Side-chain swaps in a minibinder against an L7Ae-family protein domain

The binder covered a largely hydrophobic, aromatic-rich helical face and the exposed edge of a neighbouring β-strand. This surface belongs to a ribosomal protein L7Ae/L30e/S12e/Gadd45 domain-containing protein from Thermoprotei. All structures and changes in binding were computational predictions, and none was checked by experiment.

Target sequence: MVRGMSWYVNYLANTLRRKYGVLGRVAARYVKAGFSVRVLKDVIVAQGKGMKYVITAAENPKEAVRLGSRVIEVAGKLGGVPVVALYGRARWGPIIGELRGIGVRVKLVRG

Starting binder, 90 residues: EEEEEEEDFNGFAMSFVLEDEDDSRIRMTVRPSKSGKYNVTLQVFQGDESASMSAVLSQRGAAKLFDFVLSGKSFDRDAYFRFLRRLSRQ

Structure prediction before any mutation:
Amino acid sequence: MVRGMSWYVNYLANTLRRKYGVLGRVAARYVKAGFSVRVLKDVIVAQGKGMKYVITAAENPKEAVRLGSRVIEVAGKLGGVPVVALYGRARWGPIIGELRGIGVRVKLVRG
Amino acid sequence: EEEEEEEDFNGFAMSFVLEDEDDSRIRMTVRPSKSGKYNVTLQVFQGDESASMSAVLSQRGAAKLFDFVLSGKSFDRDAYFRFLRRLSRQ
């Protein structure tokens, strides 16, 4: 964490968790890792360390592939790396390969 | 070291962008400043127009601005900039 910014980073992370549900909790992790974040309707954009990630969050396997396809489209428009965060304790194993097969980076987030 | 200038805070800035349904966006960028204060830039984008204002704020002032931005129901650029200017006097 950068000195002098720890208060702001924590304040922003806590606000994201409170206001934006699961997507906000995922965004808060990027903020704490030093990324700037942009909140859109169904994705976040995290930028920093020479990278631009476009992230959505799935809470169950049924929606994960659809969200993966959506985030690929959005990341293409924004010029970023598409990411699906798999949030929670669902059985993700069967879906991880499918997501990677369509070109999405997968991140497991237990919460 | 003197090669680590005070303005090297340009190497770290945290931005938060909130986008509304009508393609209006507010970007709040915060950088550390001297004496425990913060350089805050507020950018408002509405359609093809954009405008920005910067100020040096205390920690309390930055928090108030952040809460004000998140509590807004509309992206009224003049209201945001008037509020930022008021906070800069505290």

In the starting model, the binder's first strand paired with target V37 and V39 through backbone hydrogen bonds, while its second helix lay against target W7, Y11, L12 and T15. Each design was built from, and compared with, the best one so far, called the baseline. All swaps refer to binder residues.

The first design carried P32F in the second strand, and predicted affinity rose. The proline had touched only target M5, whereas the phenylalanine reached G4, M5 and Y8. Glycine leaves an open patch on a helix, which the flat ring probably covered well. This design became the baseline.

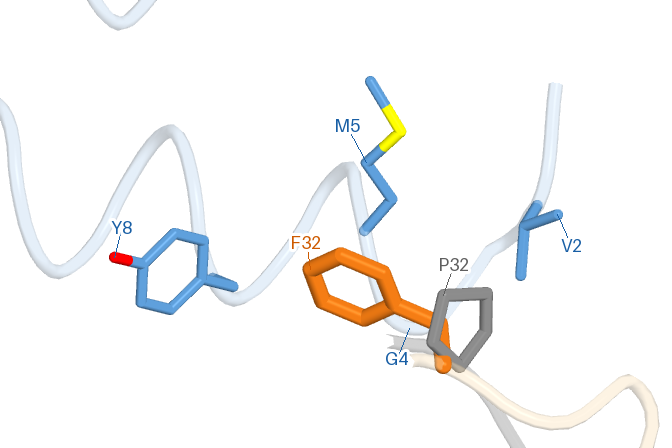
P32F beside target V2, G4, M5 and Y8, with the old side chain gray, the new one orange and target residues blue. Each close-up shows one of several predicted models, with close polar atoms joined by dashes; the text goes by what most predictions agree on, which may be fewer bonds.

Combining F12L in a loop, E19D in the first strand and S71W in the second helix reduced predicted binding. In the baseline, F12 had rested on target M5, E19 had formed a salt bridge with R38, and S71 had grazed K19. The variant could not be placed reliably on the target. A shorter acid might reach R38 less easily, but the loss could not be assigned to any one swap.

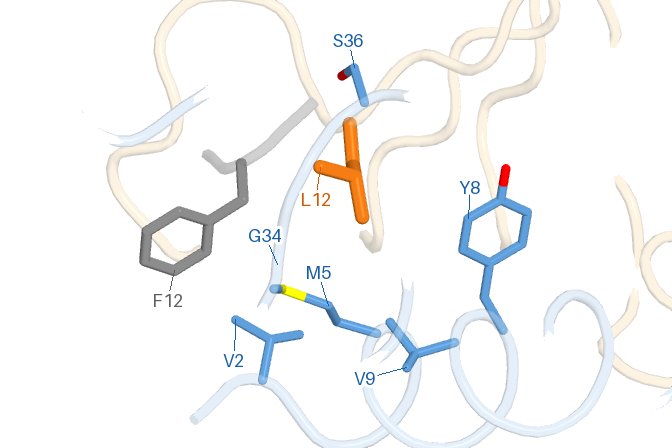
F12L laid onto the earlier pose, near target V2, M5, Y8 and G34.

With F66N, in the second helix, the binder was predicted to bind much more tightly. The phenylalanine had lain against target W7, Y8 and Y11. Asparagine stayed in contact with both tyrosines and formed hydrogen bonds to Y8 and T15, while binder M14 gained contacts with L12, V31 and F35. The small amide apparently satisfied hydroxyl groups that a phenyl ring could not, outweighing some lost contacts at binder F16 and E19. F66N joined P32F in the baseline.

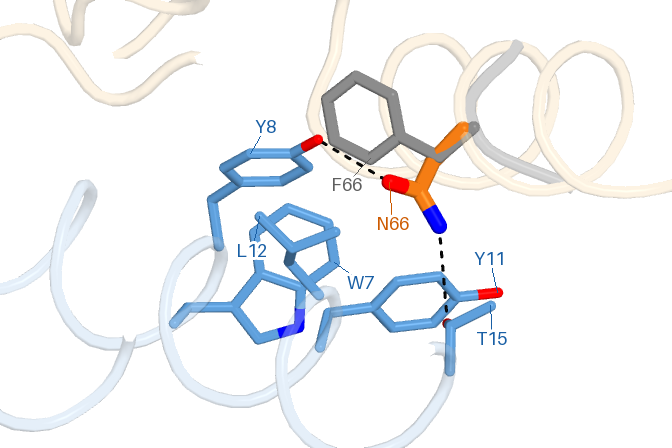
F66N among target W7, Y8, Y11, L12 and T15.

M14F, in the first strand, caused a large fall in predicted affinity. Methionine had filled a pocket lined by target Y8, V9, L12, V31, G34 and F35. Phenylalanine reached S36 but lost V9, G34 and F35, and a hydrogen bond between binder S15 and target S36 disappeared. A rigid ring probably could not follow the pocket as the flexible chain had.

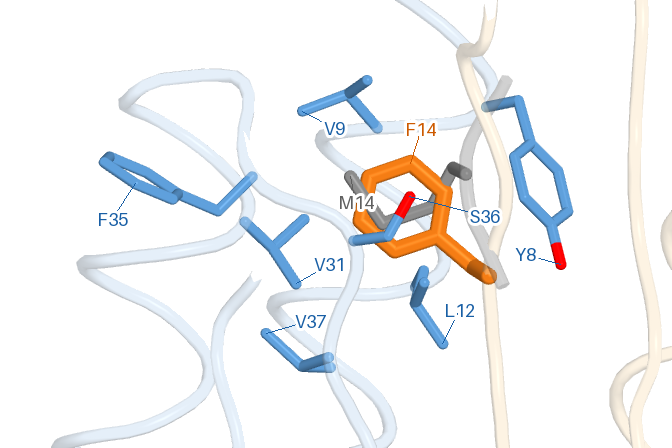
M14F near target Y8, V9, L12, V31 and F35, with the old binder laid onto the new pose.

Two positions along that strand, F16W was expected to hurt binding badly. Phenylalanine had touched target L12, but tryptophan made no lasting contact with the target, suggesting that the larger ring did not fit the space.

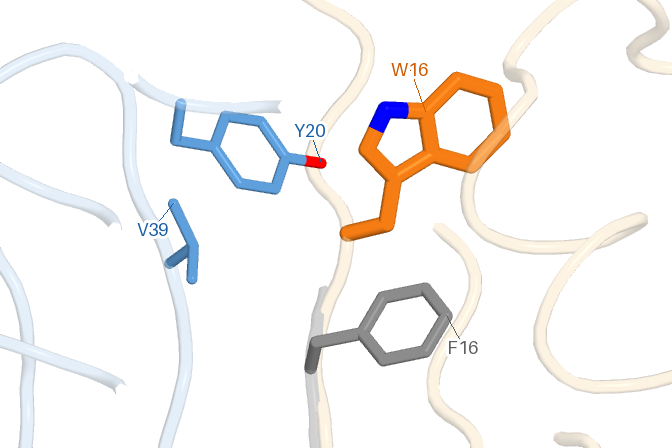
F16W near target Y20 and V39, with the old binder laid onto the new pose.

Predicted binding was greatly reduced by V17K. Valine had paired its backbone with target V37 and V39 and set its side chain against R38. The lysine variant had no dependable modelled position. Placing a positive charge beside an arginine, and giving up a residue that favors strands, may both have disturbed the pairing.

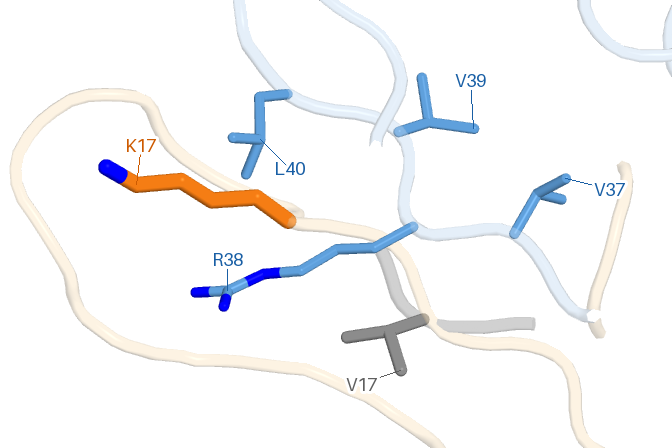
V17K laid onto the earlier pose, beside target V37, R38, V39 and L40.

The loop swap F12Y lowered predicted affinity sharply. Tyrosine touched target M5 and G34 just as phenylalanine had, and the only loss was the contact between binder M14 and target V9. The added hydroxyl may have been poorly accommodated, but the contacts did not explain so large an effect.

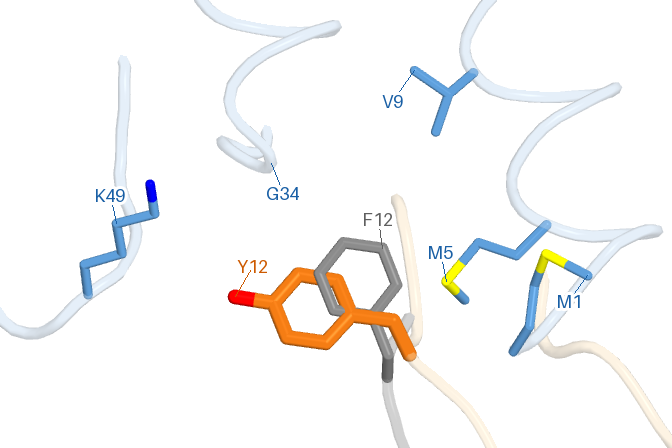
F12Y near target M1, M5, V9 and G34.

The design with F32W was predicted to bind more weakly. In the baseline, phenylalanine spanned target V2, G4 and M5, whereas tryptophan kept only M5, and binder M14 again lost V9. The bulkier ring seemed unable to settle against the start of the target helix, so F32 was retained.

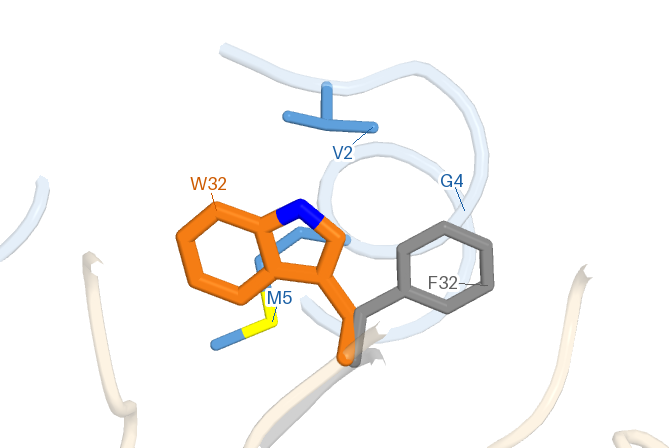
F32W beside target V2, G4 and M5.

V30S, also in the second strand, was expected to reduce affinity substantially. Valine had rested against target Y8, and with serine the model gave no trustworthy complex. A small polar group probably offered too little nonpolar surface to the tyrosine ring.

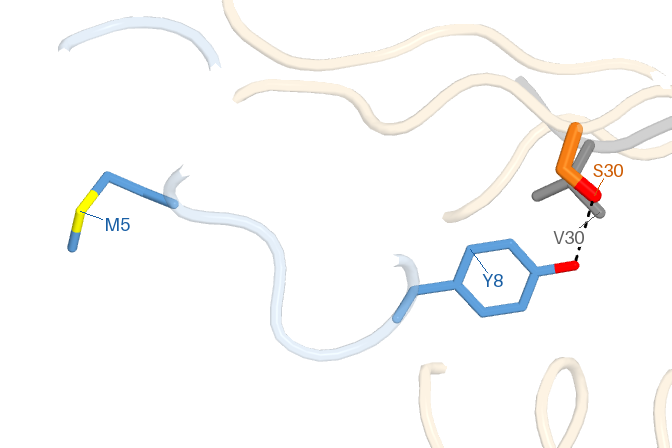
V30S near target M5 and Y8.

F12W left predicted binding essentially unchanged. Tryptophan kept the contact with target M5 and lost that with G34. This loop position evidently had room for a larger ring, which made size alone an unlikely explanation for the tyrosine result. The baseline kept F12.

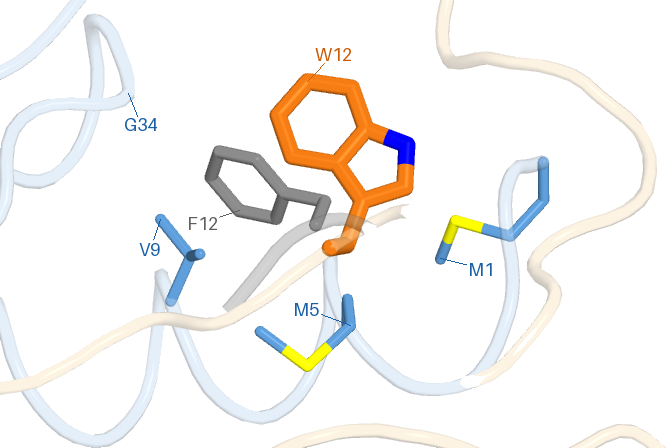
F12W near target M1, M5, V9 and G34.

Predicted affinity fell steeply with L18W in the first strand. Leucine had touched target V39, and the tryptophan variant could not be docked with any certainty. A bulky ring here may have crowded the paired strands.

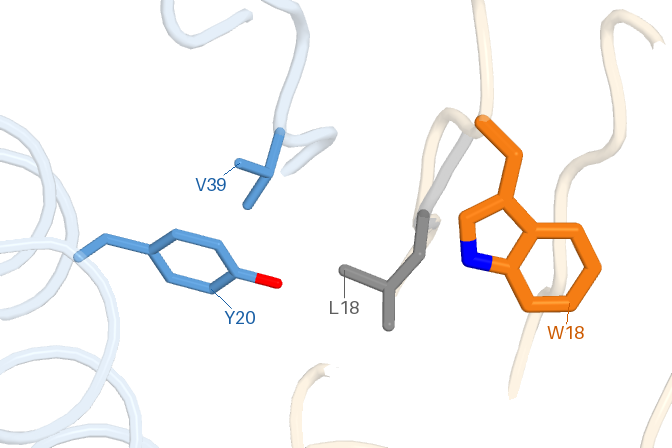
L18W laid onto the earlier pose, near target Y20 and V39.

In the second helix, A62W was expected to hurt binding severely. Alanine had made only glancing contact with target W7, and the variant's placement was uncertain. The light contact probably reflected a tight gap, with no room for a second tryptophan.

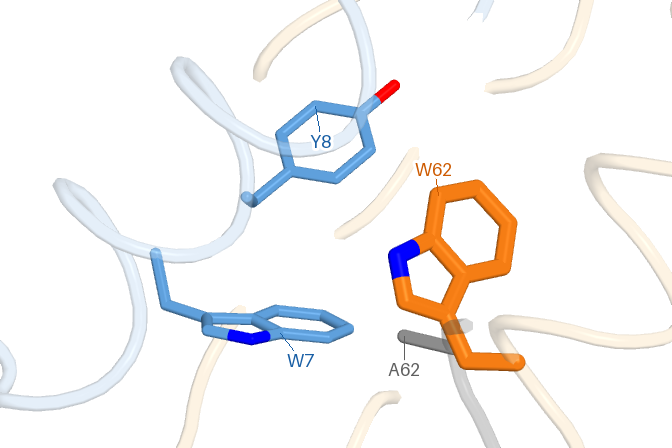
A62W beside target W7 and Y8.

A design combining V17I, V30N and Y38E, one in each of the first three strands, was predicted to bind far more weakly. V17 had paired with the target strand, V30 had touched target Y8, and Y38 had hydrogen-bonded to the backbone of target G4 while leaning on W7. No reliable complex emerged. Putting polar groups against the target's aromatic rings was a plausible cause, although the swaps were not separated.

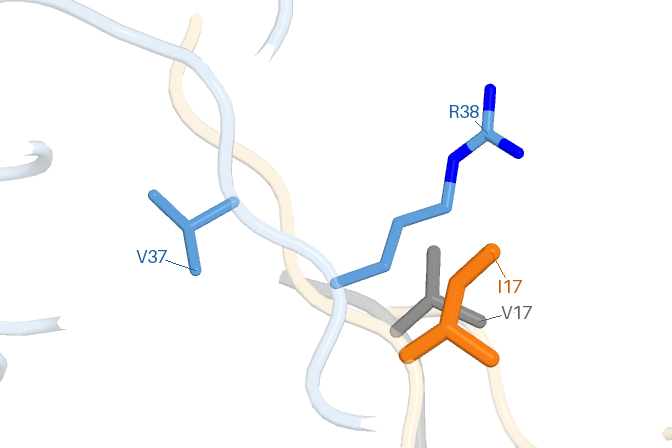
V17I beside target V37 and R38.

V30K alone also greatly reduced predicted binding. The valine contact with target Y8 gave way to an unresolved binding position. Every design with a polar or charged residue here had fared poorly, which suggested a need for a compact hydrophobic side chain.

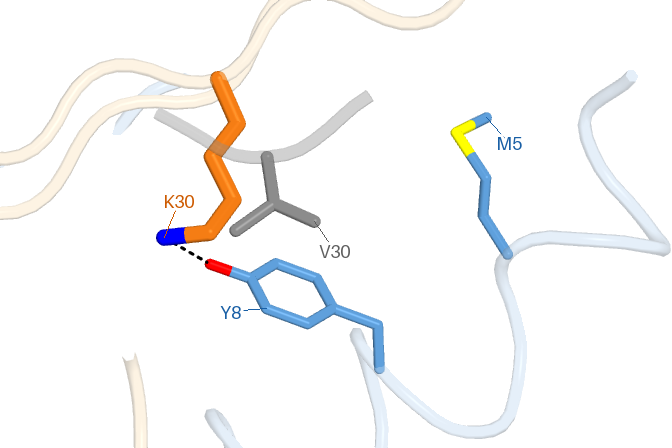
V30K near target M5 and Y8.

Together, F12S, L18Y and A63V were expected to reduce affinity. Serine lost the loop's contacts with target M5 and G34, tyrosine only brushed Y20 where leucine had met V39, and valine in the second helix kept alanine's contacts with W7 and Y11. The binder shifted, gaining a salt bridge from its E6 to target K32 and contacts from its F9 to M5 and V9. However, binder M14 withdrew from target V31, G34 and F35. That loss may have outweighed the gains, though no single swap could be blamed.

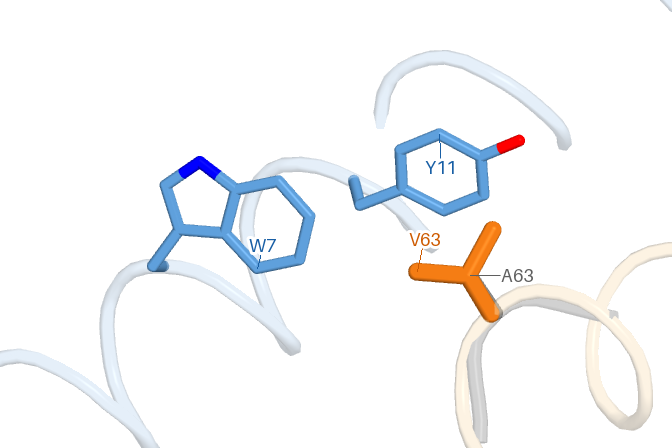
A63V beside target W7 and Y11.

With E1S, F16L and L70M, predicted binding improved. Neither residue at the binder's N-terminus held a contact with the target, and L16 touched target L12 as F16 had. In the second helix, L70 had touched target T15 and hydrogen-bonded to K19 through the backbone. Methionine kept both interactions and added side-chain contacts with L16, K19 and Y20. Binder S15 lost a hydrogen bond to target S36, and binder M28 lost contact with Y8. The longer reach of methionine was a plausible source of the gain, but it was not tested alone. All three swaps were kept.

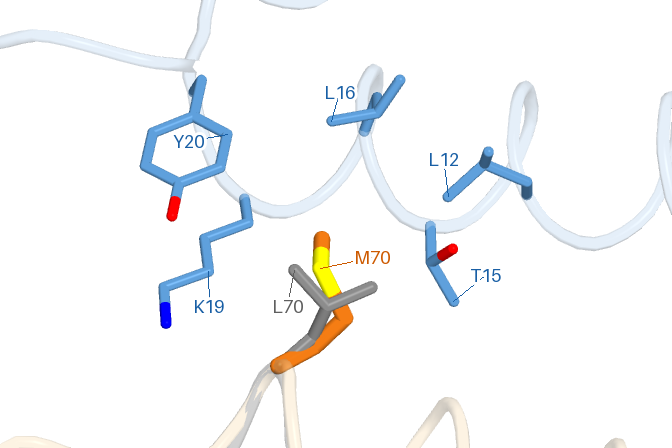
L70M among target L12, T15, L16, K19 and Y20.

This last design was the best overall. It carried E1S, F16L, P32F, F66N and L70M, formed a confidently modelled interface, and was predicted to bind much more tightly than the starting binder.

Final sequence: SEEEEEEDFNGFAMSLVLEDEDDSRIRMTVRFSKSGKYNVTLQVFQGDESASMSAVLSQRGAAKLNDFVMSGKSFDRDAYFRFLRRLSRQ

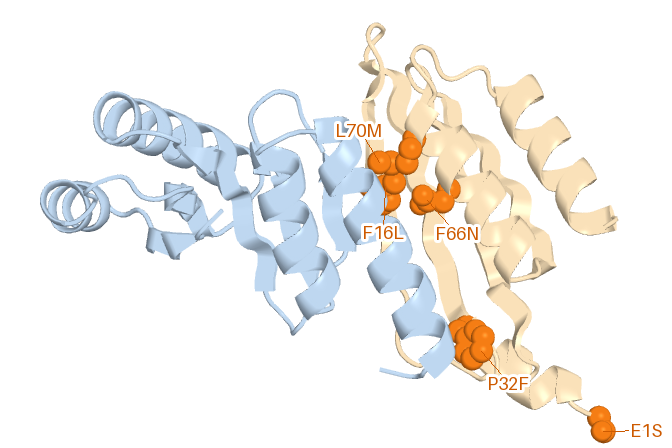
The final complex, with the target pale blue, the binder pale orange and side chains that differ from the start shown as orange spheres.

Overall, the predictions favored a binder that paired with the target's strand edge and fitted closely around its helix. On the first strand, this meant flexible M14 in the pocket around target Y8, L12 and V31, a moderate hydrophobe at position 16, valine at 17 beside target R38, and leucine at 18. Binder E19 supplied a salt bridge to R38. The start of the target helix was best covered by phenylalanine at 32, phenylalanine or tryptophan at 12, and the retained Y38, with V30 against target Y8. On the second helix, the predictions favored a small residue at 62, a hydrogen-bonding amide at 66 facing target Y8 and T15, and possibly methionine at 70. They disfavored phenylalanine at 14, tyrosine at 12, tryptophan at 16, 18, 32 or 62, lysine at 17, and polar or charged side chains at 30.